The target was a bacterial DUF1214 domain-containing protein.

Target sequence: MSPPQKAGLLRALADGPKVAVSALATAATQRNGWAWATGLDHFGTNYPLRALVTGPYLGGQGEKEAMYPLRSTDAKRQQLTGGKRYVLRFKSAPPVDAFWSLTVYNAVDKMLVDNPIARYKLGSDTQGLKLRADGSFEVPLQADKPDGEFAANWLPAPKGPFYMILRLYQPKGEVFDGHYELPQVEILE

Starting minibinder sequence: MRMTFEERVAKLRRLLERQPDKSQQDYEDLVYFAMMQLAAGLITEAEFEELHAIISEHFRRAAQ

In silico complex, binder last:
Amino acid sequence: MSPPQKAGLLRALADGPKVAVSALATAATQRNGWAWATGLDHFGTNYPLRALVTGPYLGGQGEKEAMYPLRSTDAKRQQLTGGKRYVLRFKSAPPVDAFWSLTVYNAVDKMLVDNPIARYKLGSDTQGLKLRADGSFEVPLQADKPDGEFAANWLPAPKGPFYMILRLYQPKGEVFDGHYELPQVEILE
Amino acid sequence: MRMTFEERVAKLRRLLERQPDKSQQDYEDLVYFAMMQLAAGLITEAEFEELHAIISEHFRRAAQ
Repeated sequence: MSPPQKAGLLRALADGPKVAVSALATAATQRNGWAWATGLDHFGTNYPLRALVTGPYLGGQGEKEAMYPLRSTDAKRQQLTGGKRYVLRFKSAPPVDAFWSLTVYNAVDKMLVDNPIARYKLGSDTQGLKLRADGSFEVPLQADKPDGEFAANWLPAPKGPFYMILRLYQPKGEVFDGHYELPQVEILE
Repeated sequence: MRMTFEERVAKLRRLLERQPDKSQQDYEDLVYFAMMQLAAGLITEAEFEELHAIISEHFRRAAQ
């Protein structure tokens, strides 16, 4: 990648509207509790995010469509927090031609979550992801190690407030038209 | 509380050291992570370039 291409990409990011984890709810498409910018990217414009995706920083993904649904609240519209336990229910793996990943972030410092199993994301490349026979699966979202059938799918949360981003690279049409239902967040006792 | 850039670098390096197997997917997720910090105004453009260099070097070493 040439220095002018790098400089142009970084300038486009700096010129975009401010993006906060919680700030775009009114400007973003929401579906099943997930939000993402339509007509606007995660940076407040489609162009800066699209340039990042199409540029040299993201390798071969930069020439293709991507979506980045964000979730910060539970089913009762309360802030996700590791003081509670949740399960994320996927009816199937997200239909994508490239890959998908789900990442948890600490809502206070916006960093990845250090955790006992060094797992910062789940996605297409996760070894040992447990699926039901029909392809559906569950992801325990909690600070403590879970029990039960889907313990292998644990995505550790911090003790405090958190959010998550579901990255979809080359999503298929049923994601855009809503036939694929984005995963549901269920509160556990 | 405001995490300094030096603290962000230290945390990133520790997280990278704990992640032994690195795919192209992992690289792209980490670059996106750094881009989100830039977009949120938590780091400068120069600081983003430094984070990107750290991520890139880590994945170059892992490929060896």

All structures and binding outcomes here are computed predictions about the interface, with no experiments behind them.

## Step 1: R18W and L42E

Binder R18, in helix 1, formed a salt bridge with target D114, hydrogen-bonded to the backbone of N115 and touched A118. Binder L42, in a loop, lay against target K110. Together, the changes were predicted to weaken binding greatly, and the starting design remained the parent sequence.

The variant could not be placed reliably on the target. Tryptophan cannot replace arginine's charge pairing, which may have mattered, but either change could have been responsible.

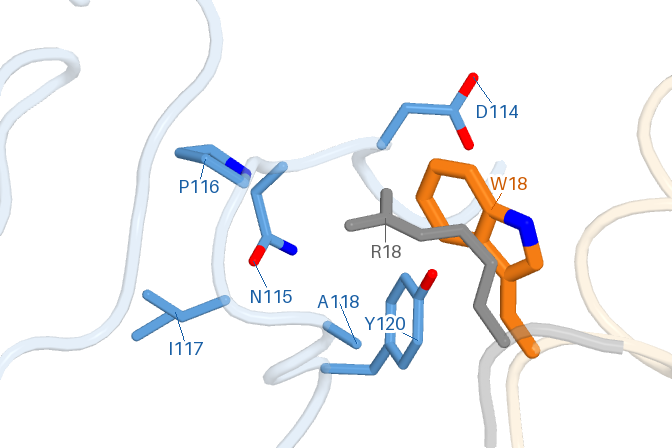
R18W beside target D114, N115, A118 and Y120, with the old side chain in gray, the new one in orange and target residues in blue. In every panel, a dashed line is a polar contact in that particular model; the text goes by what most predictions agree on, which may be fewer bonds.

## Step 2: Y32I

In binder helix 2, Y32 rested against target Y68 and R167. Swapping its ring for a smaller, branched side chain was expected to hurt badly, and the change was dropped.

No dependable bound arrangement emerged. With the neighbours it had in this sequence, position 32 may have needed tyrosine's reach to meet the target.

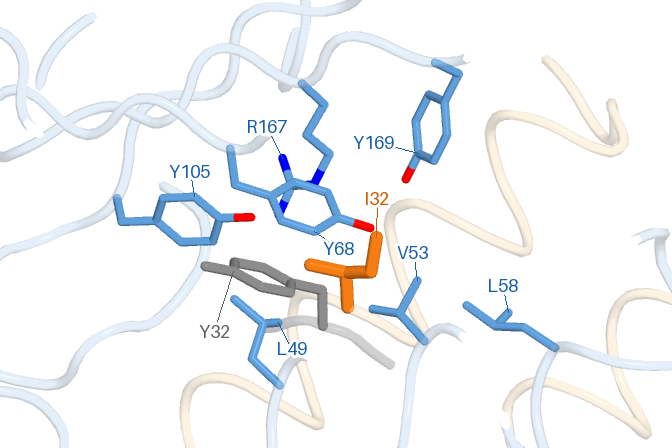
Y32I among target V53, Y68, Y105 and R167.

## Step 3: Y32R

The same binder tyrosine, in contact with target Y68 and R167, was next replaced by arginine. This variant was expected to be a much weaker binder than the parent sequence and was set aside.

Its position on the target was uncertain. Arginine is long, but it would probably have brought a positive charge close to that of target R167.

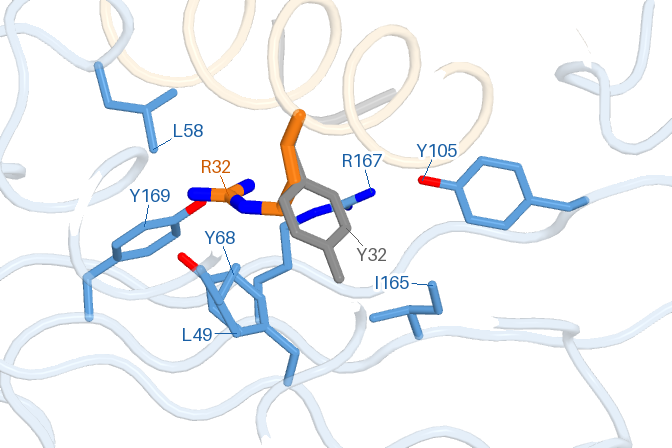
Y32R laid onto the parent sequence's pose, near target Y68, Y105 and R167.

## Step 4: D26E

Binder D26, in helix 2, paired with target K121 while sitting near the like charge of target D125. Lengthening it to glutamate was predicted to impair binding severely, so aspartate stayed.

There was no trustworthy complex to inspect. Since the charge was unchanged, geometry was the likelier problem: in this setting, the longer acid may have come too close to target D125.

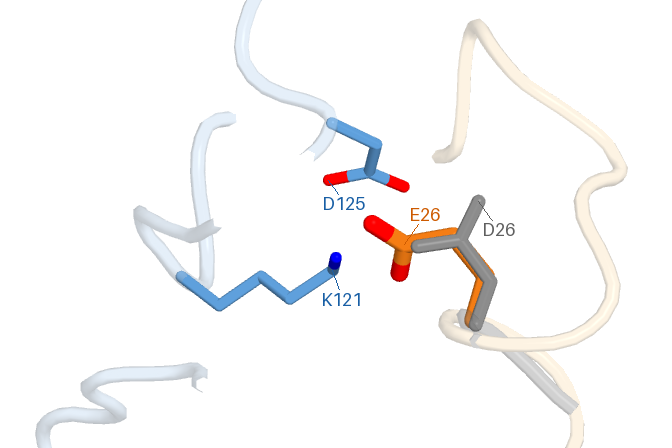
D26E laid onto the parent sequence's pose, with target K121 and D125.

## Step 5: R8V

From helix 1, binder R8 hydrogen-bonded to the backbone of target D109 and leaned on M111. Valine here was predicted to weaken binding sharply and was not kept.

The modelling did not settle on a clear binding mode. Valine is short and its side chain cannot donate a hydrogen bond, so helix 1 plausibly lost an anchor on this target loop.

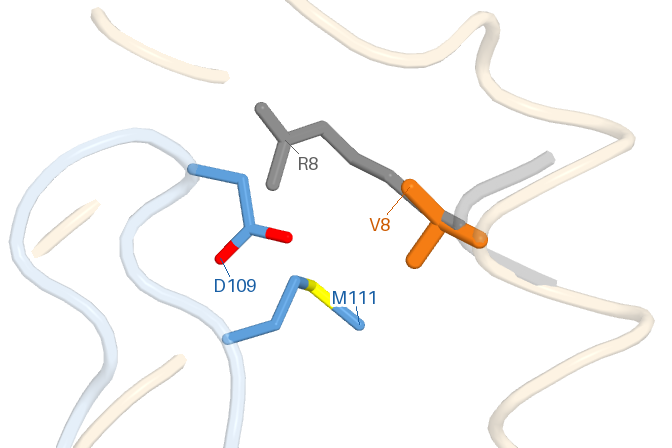
R8V laid onto the parent sequence's pose, next to target D109 and M111.

## Step 6: K11V and F33S

Binder K11, in helix 1, made a salt bridge with target D109 and touched M111. Binder F33, in helix 2, pressed against target Y105, M111 and L112. The pair of changes was predicted to strengthen binding greatly, and the variant became the parent sequence.

V11 retained only the contact with target M111. S33 still touched target Y105 and added a hydrogen bond to the backbone of K110. The binder also shifted: its E28 and D29 gained hydrogen bonds to target Y169 and T103, respectively, and its contacts with target D125 disappeared, including the unfavorable approach of binder D26. The bulky phenylalanine may have kept helix 2 from seating well, although this step did not separate the two changes.

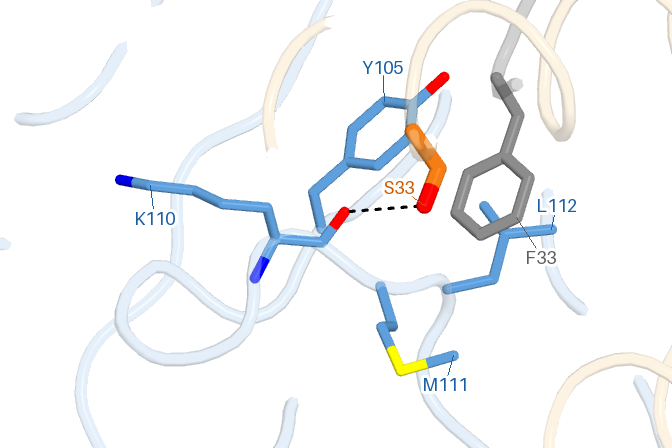
F33S with target Y105, K110, M111 and L112.

## Step 7: D26H and E45Y

Binder D26 still formed its salt bridge with target K121, while binder E45, in helix 3, only grazed target A14. Changing both was expected to make little difference, and neither change was carried forward.

H26 made only faint contact with target L112, Y120 and K121, and Y45 lay against target L10. Binder D21 took over the pairing with target K121, which may have offset the loss of aspartate at position 26.

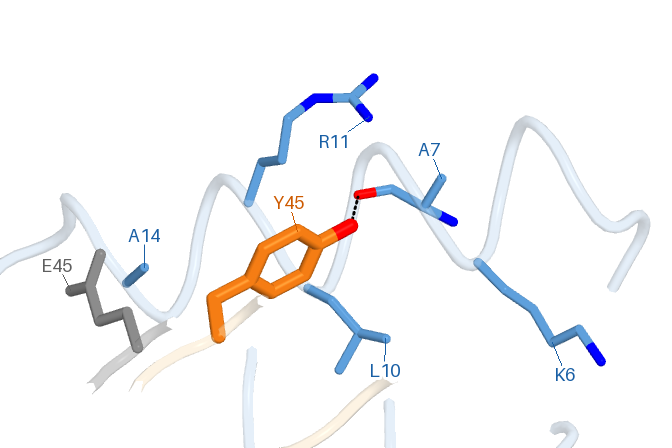
E45Y near target K6, L10 and A14.

## Step 8: F59L

Binder F59, in helix 3, rested on target Y57 and also hydrogen-bonded to it through the binder backbone. With leucine, predicted binding was about the same, and the parent sequence was retained.

L59 had no consistent contact with the target, and binder Q25 lost touch with target K121. These interactions apparently contributed little.

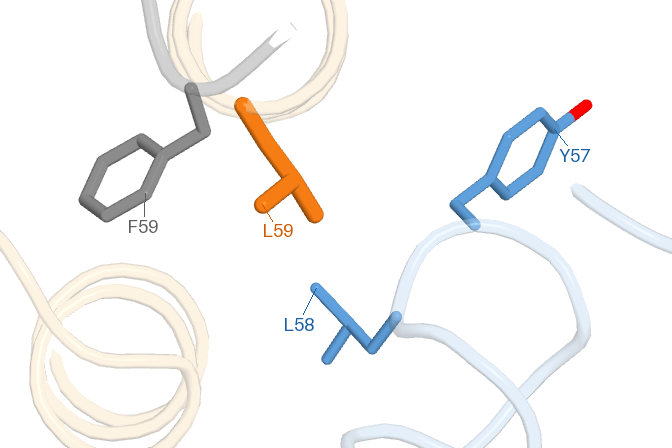
F59L with target Y57 and L58.

## Step 9: D29W

In helix 2, binder D29 formed salt bridges with target K121 and R167, hydrogen-bonded to T103 and touched L112. Its backbone also hydrogen-bonded to target Y105. Tryptophan was expected to hurt a great deal and was rejected.

W29 preserved the backbone bond and lay against target L112 and K121, but the salt bridges and the bond to T103 were gone. A large neutral ring was probably a poor substitute for a small acid between positive charges.

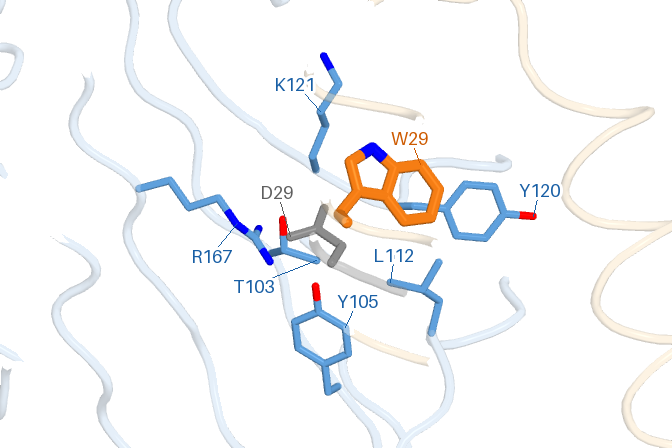
D29W among target T103, Y105, K121 and R167.

## Step 10: V11K and M35L

Binder V11 touched target M111, and binder M35, in helix 2, contacted target P17 and L49. Restoring lysine at position 11 while placing leucine at 35 was predicted to improve binding, and both changes entered the parent sequence.

K11 regained the salt bridge with target D109 and stayed against M111, whereas L35 merely brushed target V21, L49 and L52. The recovered charge pair was a plausible source of the gain, though it was not tested alone. The result also suggested that the benefit in step 6 had not depended on valine.

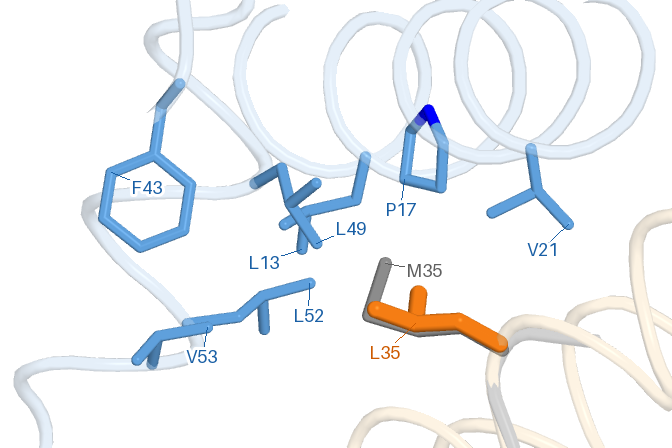
M35L near target P17, V21, L49 and L52.

## Step 11: R8H and E45K

Binder R8 still held the backbone of target D109 and touched M111, and binder E45 skimmed target A14. The double variant was expected to be a far weaker binder, so it was discarded.

H8 scarcely reached target D109 and M111, while K45 settled against target A14. Binder K22 and Y27 also lost contacts with target Y57. As with R8V, the missing arginine hydrogen bond was a likely cause, but harm from E45K could not be excluded.

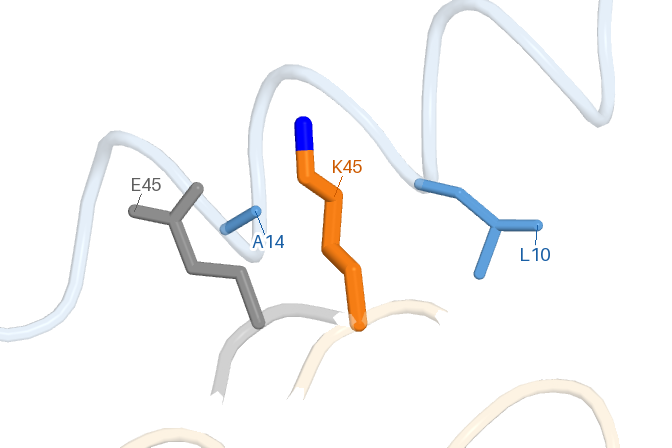
E45K beside target L10 and A14.

## Step 12: Y32I

Binder Y32 now lay against target V53 and Y68. On this parent sequence, isoleucine was predicted to strengthen binding, and it was carried forward.

I32 kept both contacts and added target Y105 and R167. The backbone of binder Q25 gained a hydrogen bond to target R167, and binder L35 met target V21 more fully. The same change had been expected to hurt badly in step 2, before F33S and M35L were present. Once the binder had shifted, a compact hydrophobic side chain probably fitted this space better than the ring.

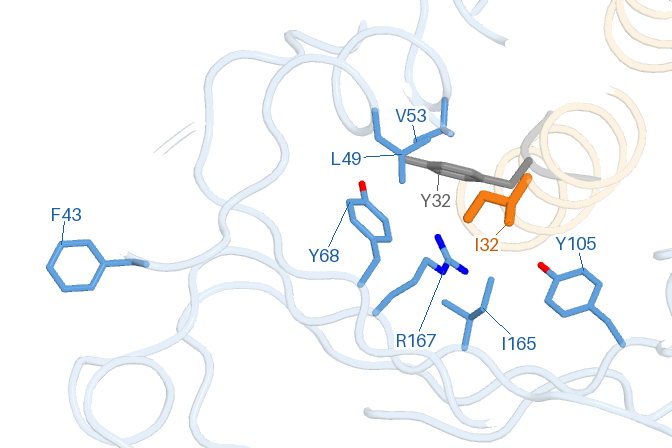
Y32I surrounded by target V53, Y68, Y105 and R167.

## Step 13: Q19M and Q25Y

Binder Q19, in a loop, touched target Y120. Binder Q25, in helix 2, contacted target F99 and used its backbone to hydrogen-bond to R167. The changes were expected neither to help nor to hurt appreciably, and the glutamines stayed.

Both new residues preserved those interactions, and Y25 also reached target Y169. Elsewhere, binder E45 gained a salt bridge with target K18, while binder D29 lost its own with target K121. Gains and losses may have roughly cancelled.

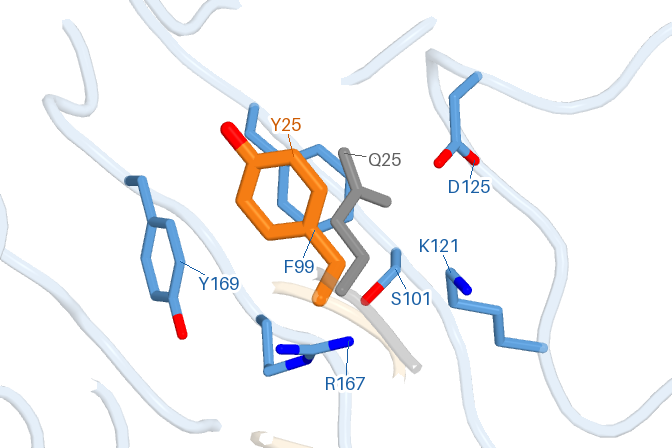
Q25Y with target F99, R167 and Y169.

## Step 14: R18K and L35M

Binder R18 paired with target D114, hydrogen-bonded to the backbone of N115 and leaned on Y120. Binder L35 touched target P17 and V21. Predicted binding was essentially unchanged, and the parent sequence stood.

K18 in the binder kept the salt bridge and the contact with target Y120 but lacked the backbone bond. M35 turned to target L49 and L52. This suggested that positive charge mattered more than that bond at position 18, and that either hydrophobic residue could serve at 35.

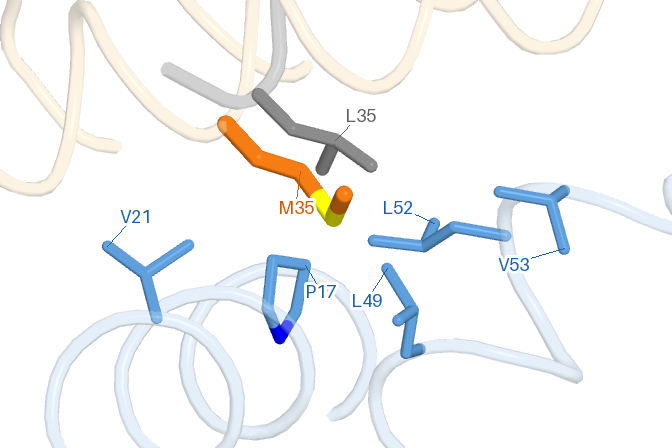
L35M among target P17, V21, L49 and L52.

## Step 15: Q37D and L38S

Near the end of helix 2, binder Q37 contacted target K110, and binder L38 covered target P17 and K18. These changes were predicted to impair binding heavily and were not adopted.

D37 still touched target K110, but S38 had no lasting target contact, and binder L35 and A39 both came away from target V21. Losing leucine's nonpolar surface may have loosened this end of the helix. Aspartate, which is poorly suited to helices, could also have contributed.

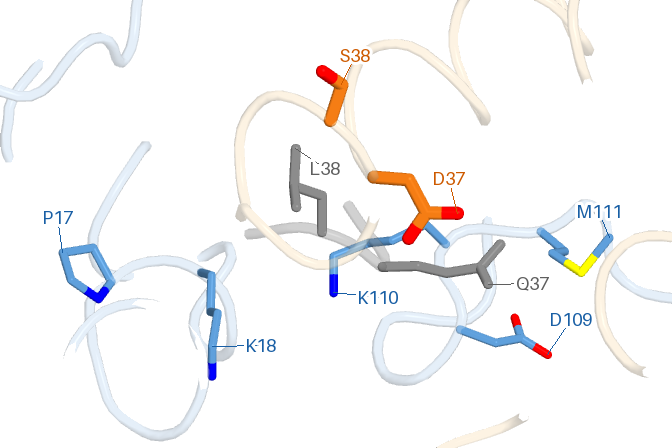
Q37D and L38S near target P17, K18 and K110.

## The resulting design

The best design overall came from step 12 and differed from the start by Y32I, F33S and M35L. It was expected to be a much stronger binder than the starting design, and its interface was modelled with confidence.

Final sequence: MRMTFEERVAKLRRLLERQPDKSQQDYEDLVISALMQLAAGLITEAEFEELHAIISEHFRRAAQ

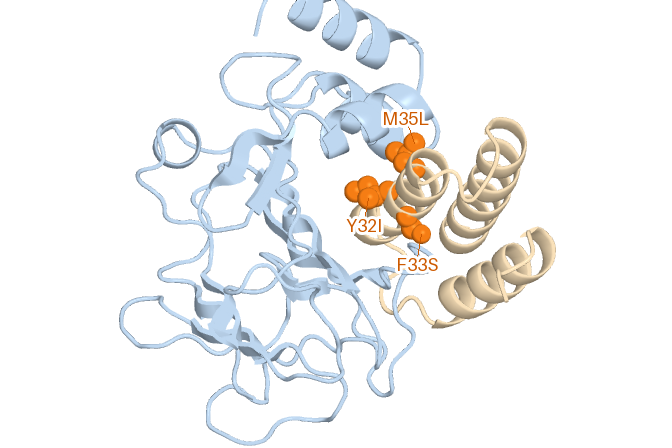
The whole final complex, with the target in pale blue, the binder in pale orange and the side chains changed by Y32I, F33S and M35L as orange spheres.

## What the predictions favored

The predictions favored an interface centered on binder helix 2. Position 29 called for a small acid to engage target K121, R167 and T103, supported by binder E28 against target R167 and Y169. Serine at 33 suited the backbone of target K110, and compact, hydrophobic isoleucine at 32 fitted against target V53, Y68 and Y105, but was favored only once S33 and L35 were present. Nonpolar side chains were preferred farther along the helix, with leucine or methionine at 35 and probably leucine at 38.

On binder helix 1, the predictions favored positive charges facing the target loop that carries D109 and D114: arginine at 8, probably lysine at 11, and arginine or lysine at 18. Binder positions 19, 25 and 59 tolerated the changes tried, without predicted benefit.

The changes to avoid were a shorter side chain at 8 and a bulky neutral one at 29, along with arginine at 32 and glutamate at 26, at least in the starting sequence. The predictions also disfavored R18W with L42E and Q37D with L38S, pairs that each removed a leucine from the interface and added an acid.